Nanobody mutations at a helical patch of PilT

A tryptophan stands out among the leucine, valine and charged side chains of this site on twitching motility protein PilT from Nocardiopsis. The sequence shown may be only one domain of the protein. Every verdict on binding here comes from a prediction, and the structures too are computed rather than measured.

Target: MTVLRPRGLILDAGALLQAEDKPNGEVWTYCLQEVEAGRRPLLPAAVLAQVWRGGSRQAGLARVVKVTEVLDFGEDDAKRVGAMLGVSGTCDVVDATVVHASMRTRYAVVTSDPGDISAIGNALNYRVPLITV

Starting nanobody: QVQLQESGGGLVQPGGSLRLSCAASGSTLSKNYNGWYRQDPGKGRELVALIFPKGDTHYAGSVKGRFTISRDNAKNTVYLEMSSLKPEDTAVYYCNAKFFISYNRAENFWGQGTQVTVSS

Computed backbone of the complex, before any changes:
């Protein structure tokens, strides 16, 4: 039986913060591997808002952002995420946005806190592919 | 149709320097991710250096501080300047250009390779 690895990556705030702390660590390595495979990691704009401060100390984070495709958050996204929060009984808009991106693409979420992500997915009958960092 | 042509390889003594060139036709390299890869016989290609569309660069740990990737947009050419060469750098070096059509679709182009031999 052939097991297929999840293809494609979505980065959450914990992943970006680890890339800031460890500029040449595993998050950067995953991003390079995706670019080599012909894919850009996905980054919900709301996740970027959680971590971006614009200071020079964020060079490692900025480098990761430059190789990502930043996903807009428009009215349709907001309504769908809001419905997801209602169904899941949760209130974290950004985590729900990350789960939503995974549901649309089947991409794996790179996260330092897989429990929060998986809880939202499970409430929506979706097993989020996860890479814990 | 995109074509990449490498040049500048050869035989060099340890500690020496070489400059590899990769001239492109059929695509504007400044819109691409450009890279140099190298390959030993019987092994897969390993990344040596990348230059991104906006000019940011990345290097493999084994070459950082010794190799420099650059791009001349007017000549549509990517370079790899190699210094402090070691026998371990002996390989066929390939130029790569990757153009993203969308976040999950990229066209990937390779040159035919140029041999670098670092011999004691």
């Amino acid at each position: 039986m052939t097991v297929l690895r999840p293809r494609g990556l979505i980065l959450d705030a914990g992943a970006l913060l680890q890339a800031e702390d460890k500029p040449n660590g595993e998050v950067w390595t995953y991003c390079l591997q995706e670019v080599e495979a012909g894919r850009r990691p996905l980054l919900p704009a709301a996740v970027l808002a959680q971590v971006w401060r614009g200071g020079s100390r964020q060079a490692g984070l900025a480098r990761v952002v430059k190789v990502t495709e930043v996903l807009d958050f428009g009215e349709d996204d907001a309504k769908r995420v809001g419905a997801m929060l209602g169904v899941s009984g949760t209130c974290d808009v950004v985590d729900a946005t990350v789960v939503h991106a995974s549901m649309r693409t089947r991409y794996a979420v790179v996260t330092s806190d897989p429990g929060d992500i998986s809880a939202i997915g499970n409430a929506l009958n979706y097993r989020v592919p996860l890479i814990t960092v | 149709q995109v074509q990449l042509q490498e040049s500048g390889g050869g035989l060099v003594q340890p500690g020496g320097s070489l400059r590899l060139s990769c001239a492109a036709s059929g695509s504007t390299l400044s819109k691409n991710y450009n890279g140099w890869y190298r390959q030993d016989p019987g092994k897969g290609r390993e990344l040596v250096a990348l230059i991104f569309p906006k000019g940011d660069t990345h290097y493999a740990g084994s070459v950082k501080g010794r190799f420099t990737i650059s791009r001349d947009n007017a000549k549509n050419t990517v370079y790899l300047e190699m210094s402090s060469l070691k026998p371990e750098d002996t390989a066929v070096y390939y130029c790569n250009a990757k153009f993203f059509i969308s976040y999950n679709r990229a066209e990937n182009f390779w040159g035919q390779g140029t041999q670098v031999t670092v011999s004691s």

Numbering runs sequentially along each chain and follows no antibody scheme. Each round mutates the working design, the best nanobody so far.

1. What does phenylalanine in place of Tyr103 do? It brings a predicted loss. This CDR3 tyrosine lies against the target's Leu42, Glu69 and Tyr107, and its backbone hydrogen-bonds to that of target Arg40. Only the hydroxyl is removed, so that group may suit these partly polar surroundings, though the variant has no reliable placement to confirm it.

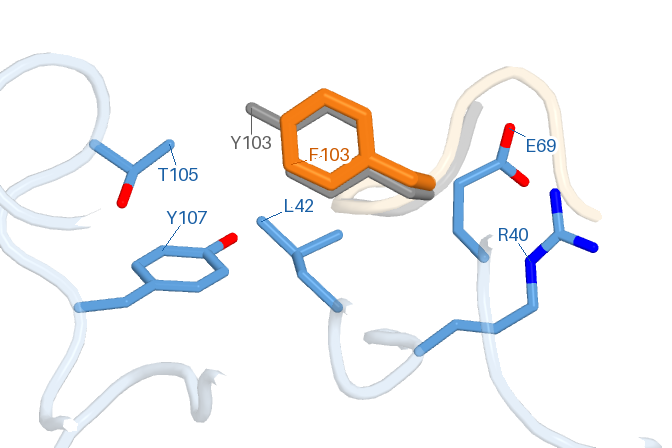
Phenylalanine (orange) in place of Tyr103 (gray), with target residues including Arg40, Leu42, Glu69 and Tyr107 in blue. These views use one predicted model apiece and draw its polar contacts as dashes; the text follows the consensus of the predictions, so the two can differ.

2. How does the nanobody fare with aspartate in place of Tyr33 and valine in place of His58? It is predicted to bind worse. Tyr33 in CDR1 rests on target Val35, and His58 in CDR2 on target Leu32. The new contacts are uncertain, but either a charge beside the valine or a shorter reach toward the leucine could be costly.

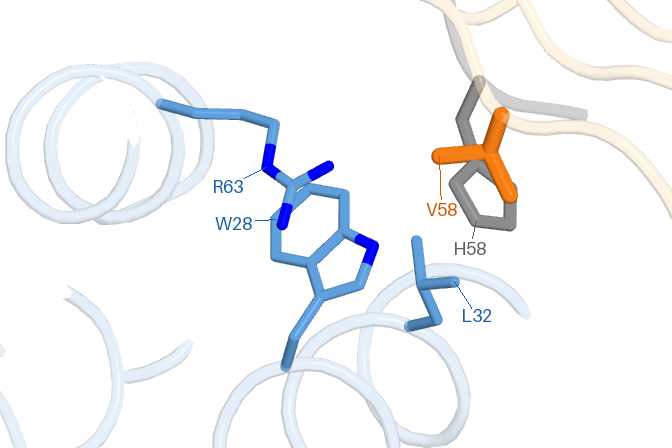
Valine in place of His58, with target Trp28, Leu32 and Arg63.

3. What about phenylalanine in place of His58, by itself? The result is a predicted loss. A nonpolar ring looks a reasonable partner for target Leu32, yet the variant cannot be positioned with confidence. Histidine's smaller size or its ring nitrogens may matter.

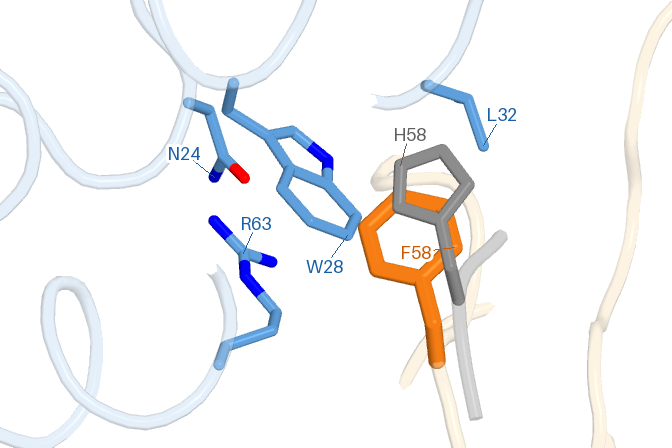
Phenylalanine in place of His58, with target Asn24, Trp28, Leu32 and Arg63.

4. What follows from asparagine in place of Phe52 and tryptophan in place of His58? The variant is predicted to bind worse. Phe52 in CDR2 covers the target's Trp28 and Val67, nonpolar surface that asparagine would probably cover poorly. Tryptophan may also be too bulky beside target Leu32, but the variant's geometry is unresolved.

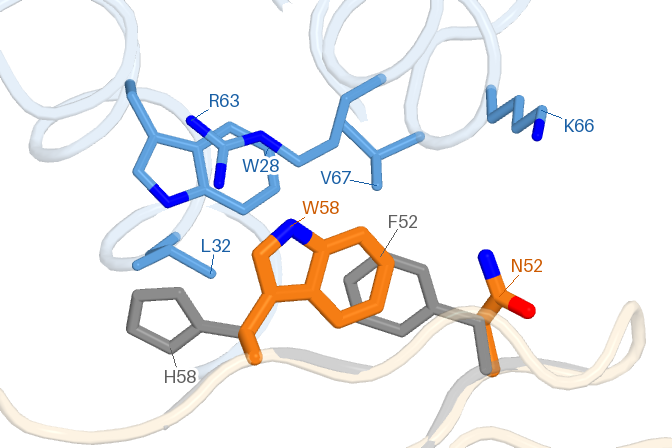
Asparagine in place of Phe52 and tryptophan in place of His58, overlaid on the earlier pose with target Trp28, Leu32 and Val67.

5. What comes of tyrosine in place of Asn32 and glutamate in place of Arg105? Together they give a predicted loss. Asn32 in CDR1 has no lasting contact with the target, and Arg105 in CDR3 only grazes target Gly38. These contacts do not explain the result, and the new ones are unknown.

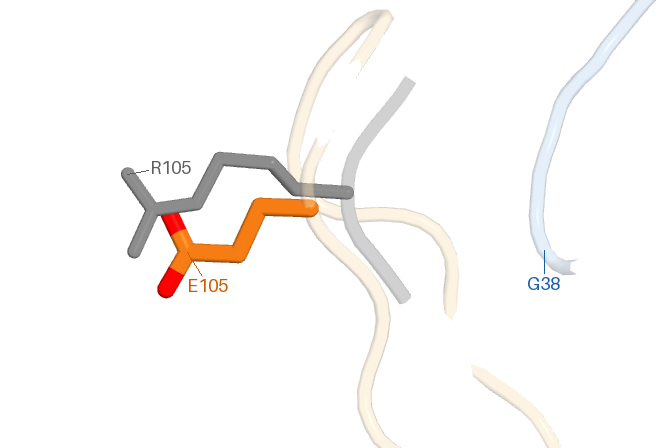
Glutamate in place of Arg105, overlaid on the earlier pose with target Gly38.

6. How do tyrosine in place of Phe52 and glutamate in place of Tyr103 perform? They bring a predicted loss, without a dependable model of the complex. The first adds a hydroxyl near target Trp28 and Val67. The second removes a ring from target Leu42 and could put a negative charge beside target Glu69. Either may be responsible.

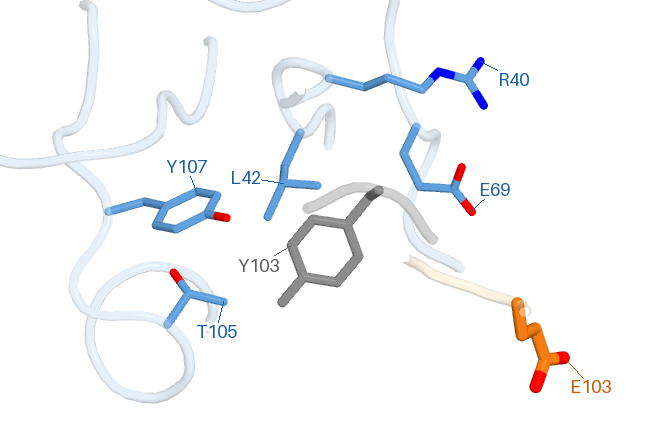
Glutamate in place of Tyr103, overlaid on the earlier pose with target Arg40, Leu42, Glu69 and Tyr107.

7. What happens with isoleucine in place of His58 and phenylalanine in place of Asn104? The nanobody is predicted to bind worse, and its placement is unclear. Asn104 in CDR3 merely brushes the target's Gly38, Arg39 and Tyr107, where a large ring may not fit. Losing histidine beside target Leu32 is also a plausible cause, given round 3.

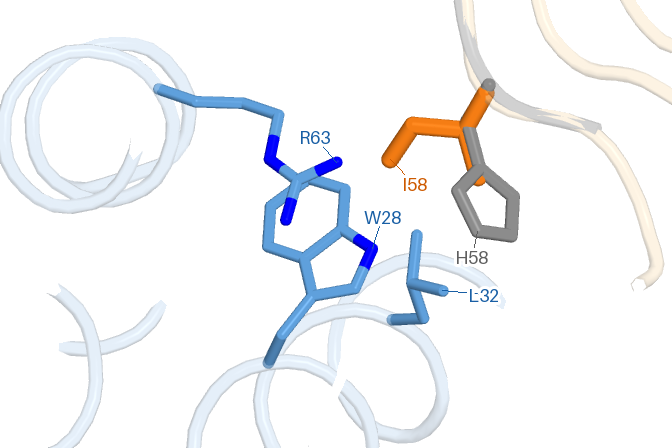
Isoleucine in place of His58, overlaid on the earlier pose with target Trp28, Leu32 and Arg63.

8. What is the effect of glutamate in place of Tyr103 with leucine in place of Ala106? It is a predicted loss, so the starting nanobody remains the working design. Ala106 in CDR3 sits against target Gly38, perhaps with little room for leucine, while glutamate gives up the ring that meets target Leu42 and Tyr107. With no trustworthy pose, both explanations are inferences.

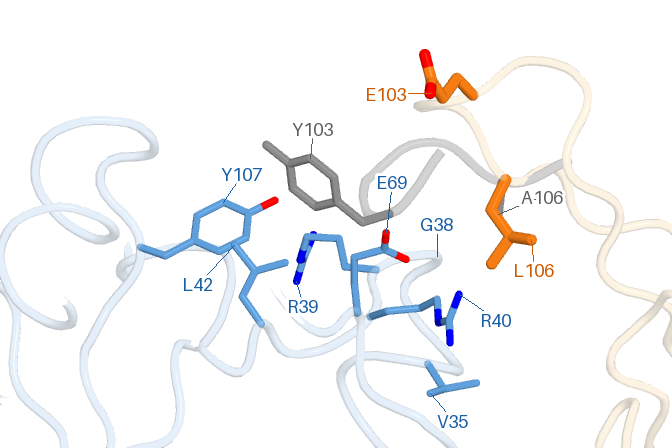
Glutamate in place of Tyr103 and leucine in place of Ala106, overlaid on the earlier pose with target Gly38, Arg40, Leu42 and Glu69.

9. What does phenylalanine in place of Tyr33 do? It brings a predicted gain and enters the working design. The ring keeps its contact with target Val35 and now reaches target Val67, while the nanobody's Phe52 picks up target Arg63. Dropping the hydroxyl probably lets the ring settle against the nonpolar valines.

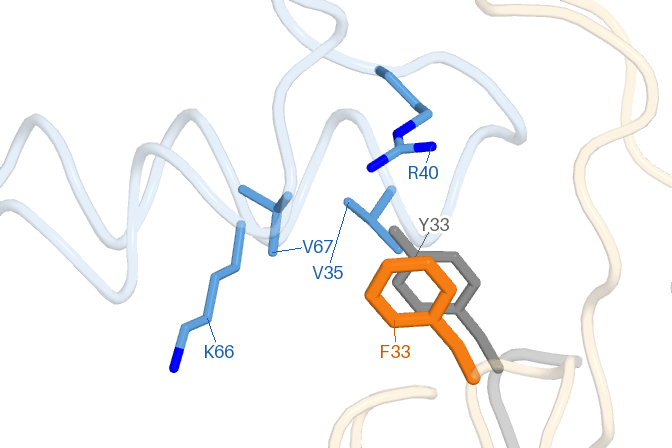
Phenylalanine in place of Tyr33, with target Val35, Arg40, Lys66 and Val67.

10. How does the design respond to glutamate in place of Phe33 and lysine in place of Tyr103? It is predicted to bind far worse. Charged, flexible chains replace one ring on target Val35 and Val67 and another on target Leu42 and Tyr107. Lysine could in principle pair with target Glu69, but no convincing arrangement emerges, and lost nonpolar packing is a likely cause.

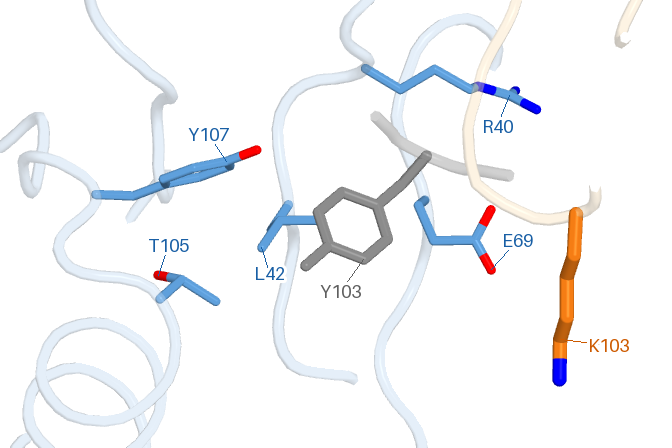
Lysine in place of Tyr103, overlaid on the earlier pose with target Arg40, Leu42, Glu69 and Tyr107.

11. What about tyrosine in place of Phe52 with serine in place of Asp56? The predicted loss is large. Asp56 in CDR2 forms a salt bridge with target Lys66, which neutral serine cannot reproduce. Tyrosine adds a hydroxyl where Phe52 meets target Trp28, Arg63 and Val67. The new contacts are uncertain, and the two effects cannot be separated.

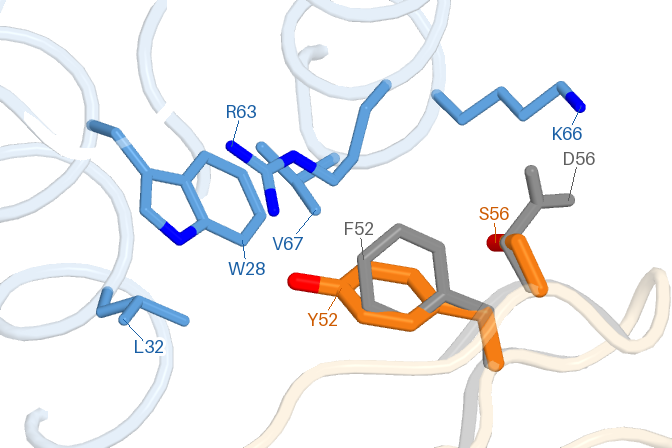
Tyrosine in place of Phe52 and serine in place of Asp56, overlaid on the earlier pose with target Trp28, Arg63, Lys66 and Val67.

12. What follows from tryptophan in place of His58 and threonine in place of Phe100? This variant is predicted to bind far worse and has no reliable placement. In the working design, His58 touches target Leu32 and Trp28 and hydrogen-bonds to the latter, which may explain why its replacements fare poorly. Phe100 in CDR3 spans the target's Val35, Gly38, Arg39 and Arg40, probably more than threonine can cover.

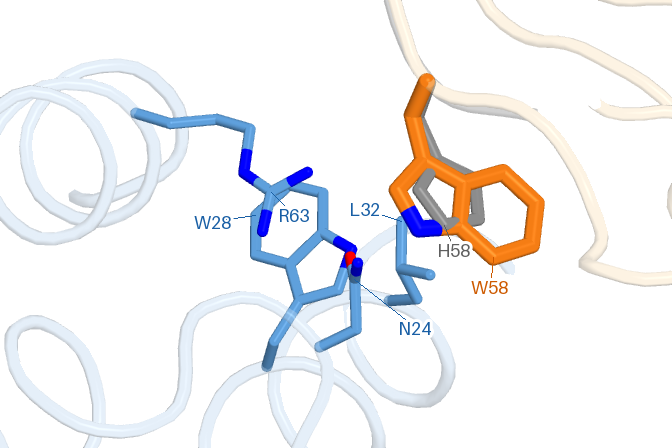
Tryptophan in place of His58, overlaid on the earlier pose with target Asn24, Trp28, Leu32 and Arg63.

13. How do leucine in place of Phe52 and leucine in place of Phe99 perform? They give a large predicted gain, and both are carried forward. Where Phe52 meets target Trp28, Arg63 and Val67, Leu52 meets target Lys66 and Val67. Position 99 in CDR3 has no persistent target contact before or after. A smaller side chain at 52 may fit the helix better, or Leu99 may reshape its loop, so neither earns the credit alone.

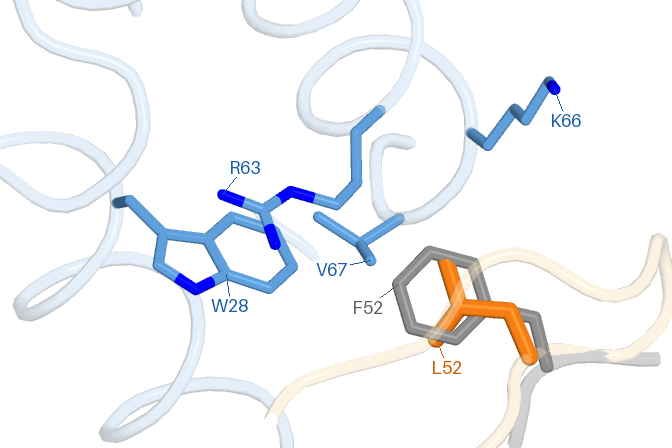
Leucine in place of Phe52, with target Trp28, Arg63, Lys66 and Val67.

14. What comes of leucine in place of Glu107 and aspartate in place of Asn108? The nanobody is predicted to bind better, and both mutations join the working design. Neither CDR3 position holds a steady contact with the target in either form, but framework Tyr37 gains a hydrogen bond to target Glu36. The effect appears indirect, perhaps through a shift in the loop.

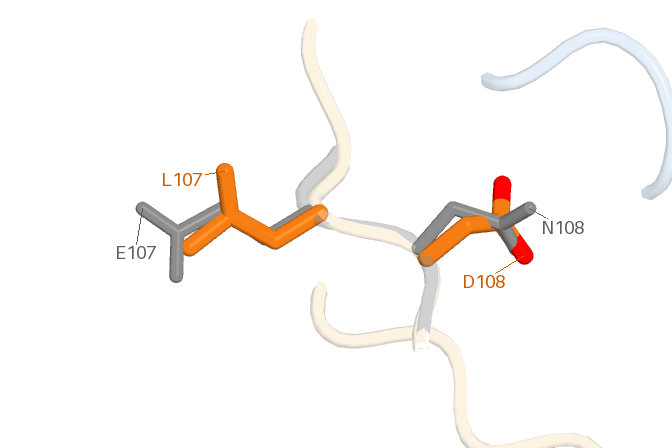
Leucine in place of Glu107 and aspartate in place of Asn108, with no target residue near enough to draw.

15. What does tryptophan in place of Phe33 do? It brings a predicted loss, so phenylalanine stays. The larger ring keeps target Val35 and Val67 and adds target Arg40. Elsewhere in the nanobody, Tyr37 loses its hydrogen bond to target Glu36, Asp56 leaves target Arg63, and Leu52 trades target Val67 for Lys66. The extra bulk seems to displace its neighbors.

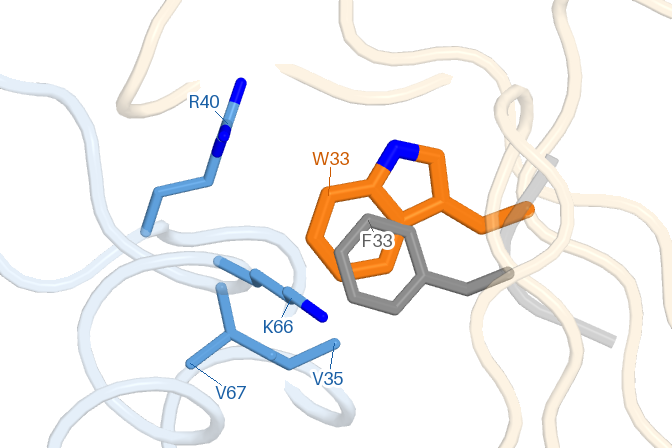
Tryptophan in place of Phe33, with target Val35, Arg40, Lys66 and Val67.

The best design overall is that of round 14, carrying Phe33, Leu52, Leu99, Leu107 and Asp108. It is predicted to bind far better than the start, with moderate confidence in the modelled interface.

Final nanobody: QVQLQESGGGLVQPGGSLRLSCAASGSTLSKNFNGWYRQDPGKGRELVALILPKGDTHYAGSVKGRFTISRDNAKNTVYLEMSSLKPEDTAVYYCNAKLFISYNRALDFWGQGTQVTVSS

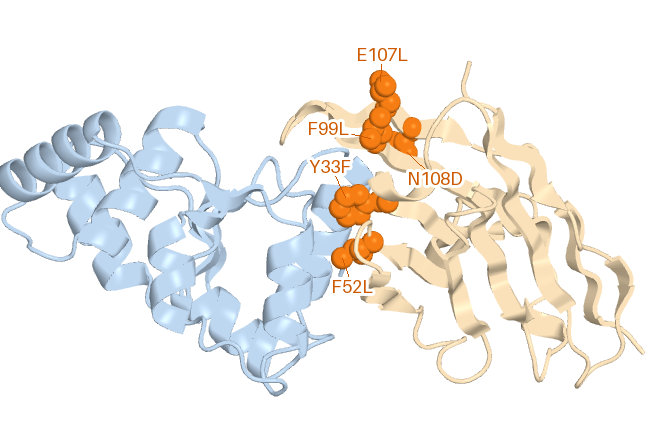
The whole final complex, with the target pale blue, the nanobody pale orange and side chains that differ from the start as orange spheres.

Against this target, the predictions favor nonpolar side chains of moderate size on the helical valines: phenylalanine at nanobody position 33, ahead of tyrosine or tryptophan, and leucine at 52, tested only alongside Leu99. They favor keeping His58 against target Trp28 and Leu32, and Tyr103 against target Leu42, Glu69 and Tyr107, with its backbone bonded to target Arg40.

The modelled interface also rests on a broad ring at 100 over the target's loop from Gly38 to Arg40, and on an acid at 56 paired with target Lys66, though neither is tested alone. The nanobody's Lys98 and Tyr37 supply hydrogen bonds to target Glu36, and CDR3 positions away from the target can help indirectly. The predictions argue against replacing His58, adding bulk at 33, or combinations that exchange the rings at 33, 100 or 103 for charged or small polar side chains.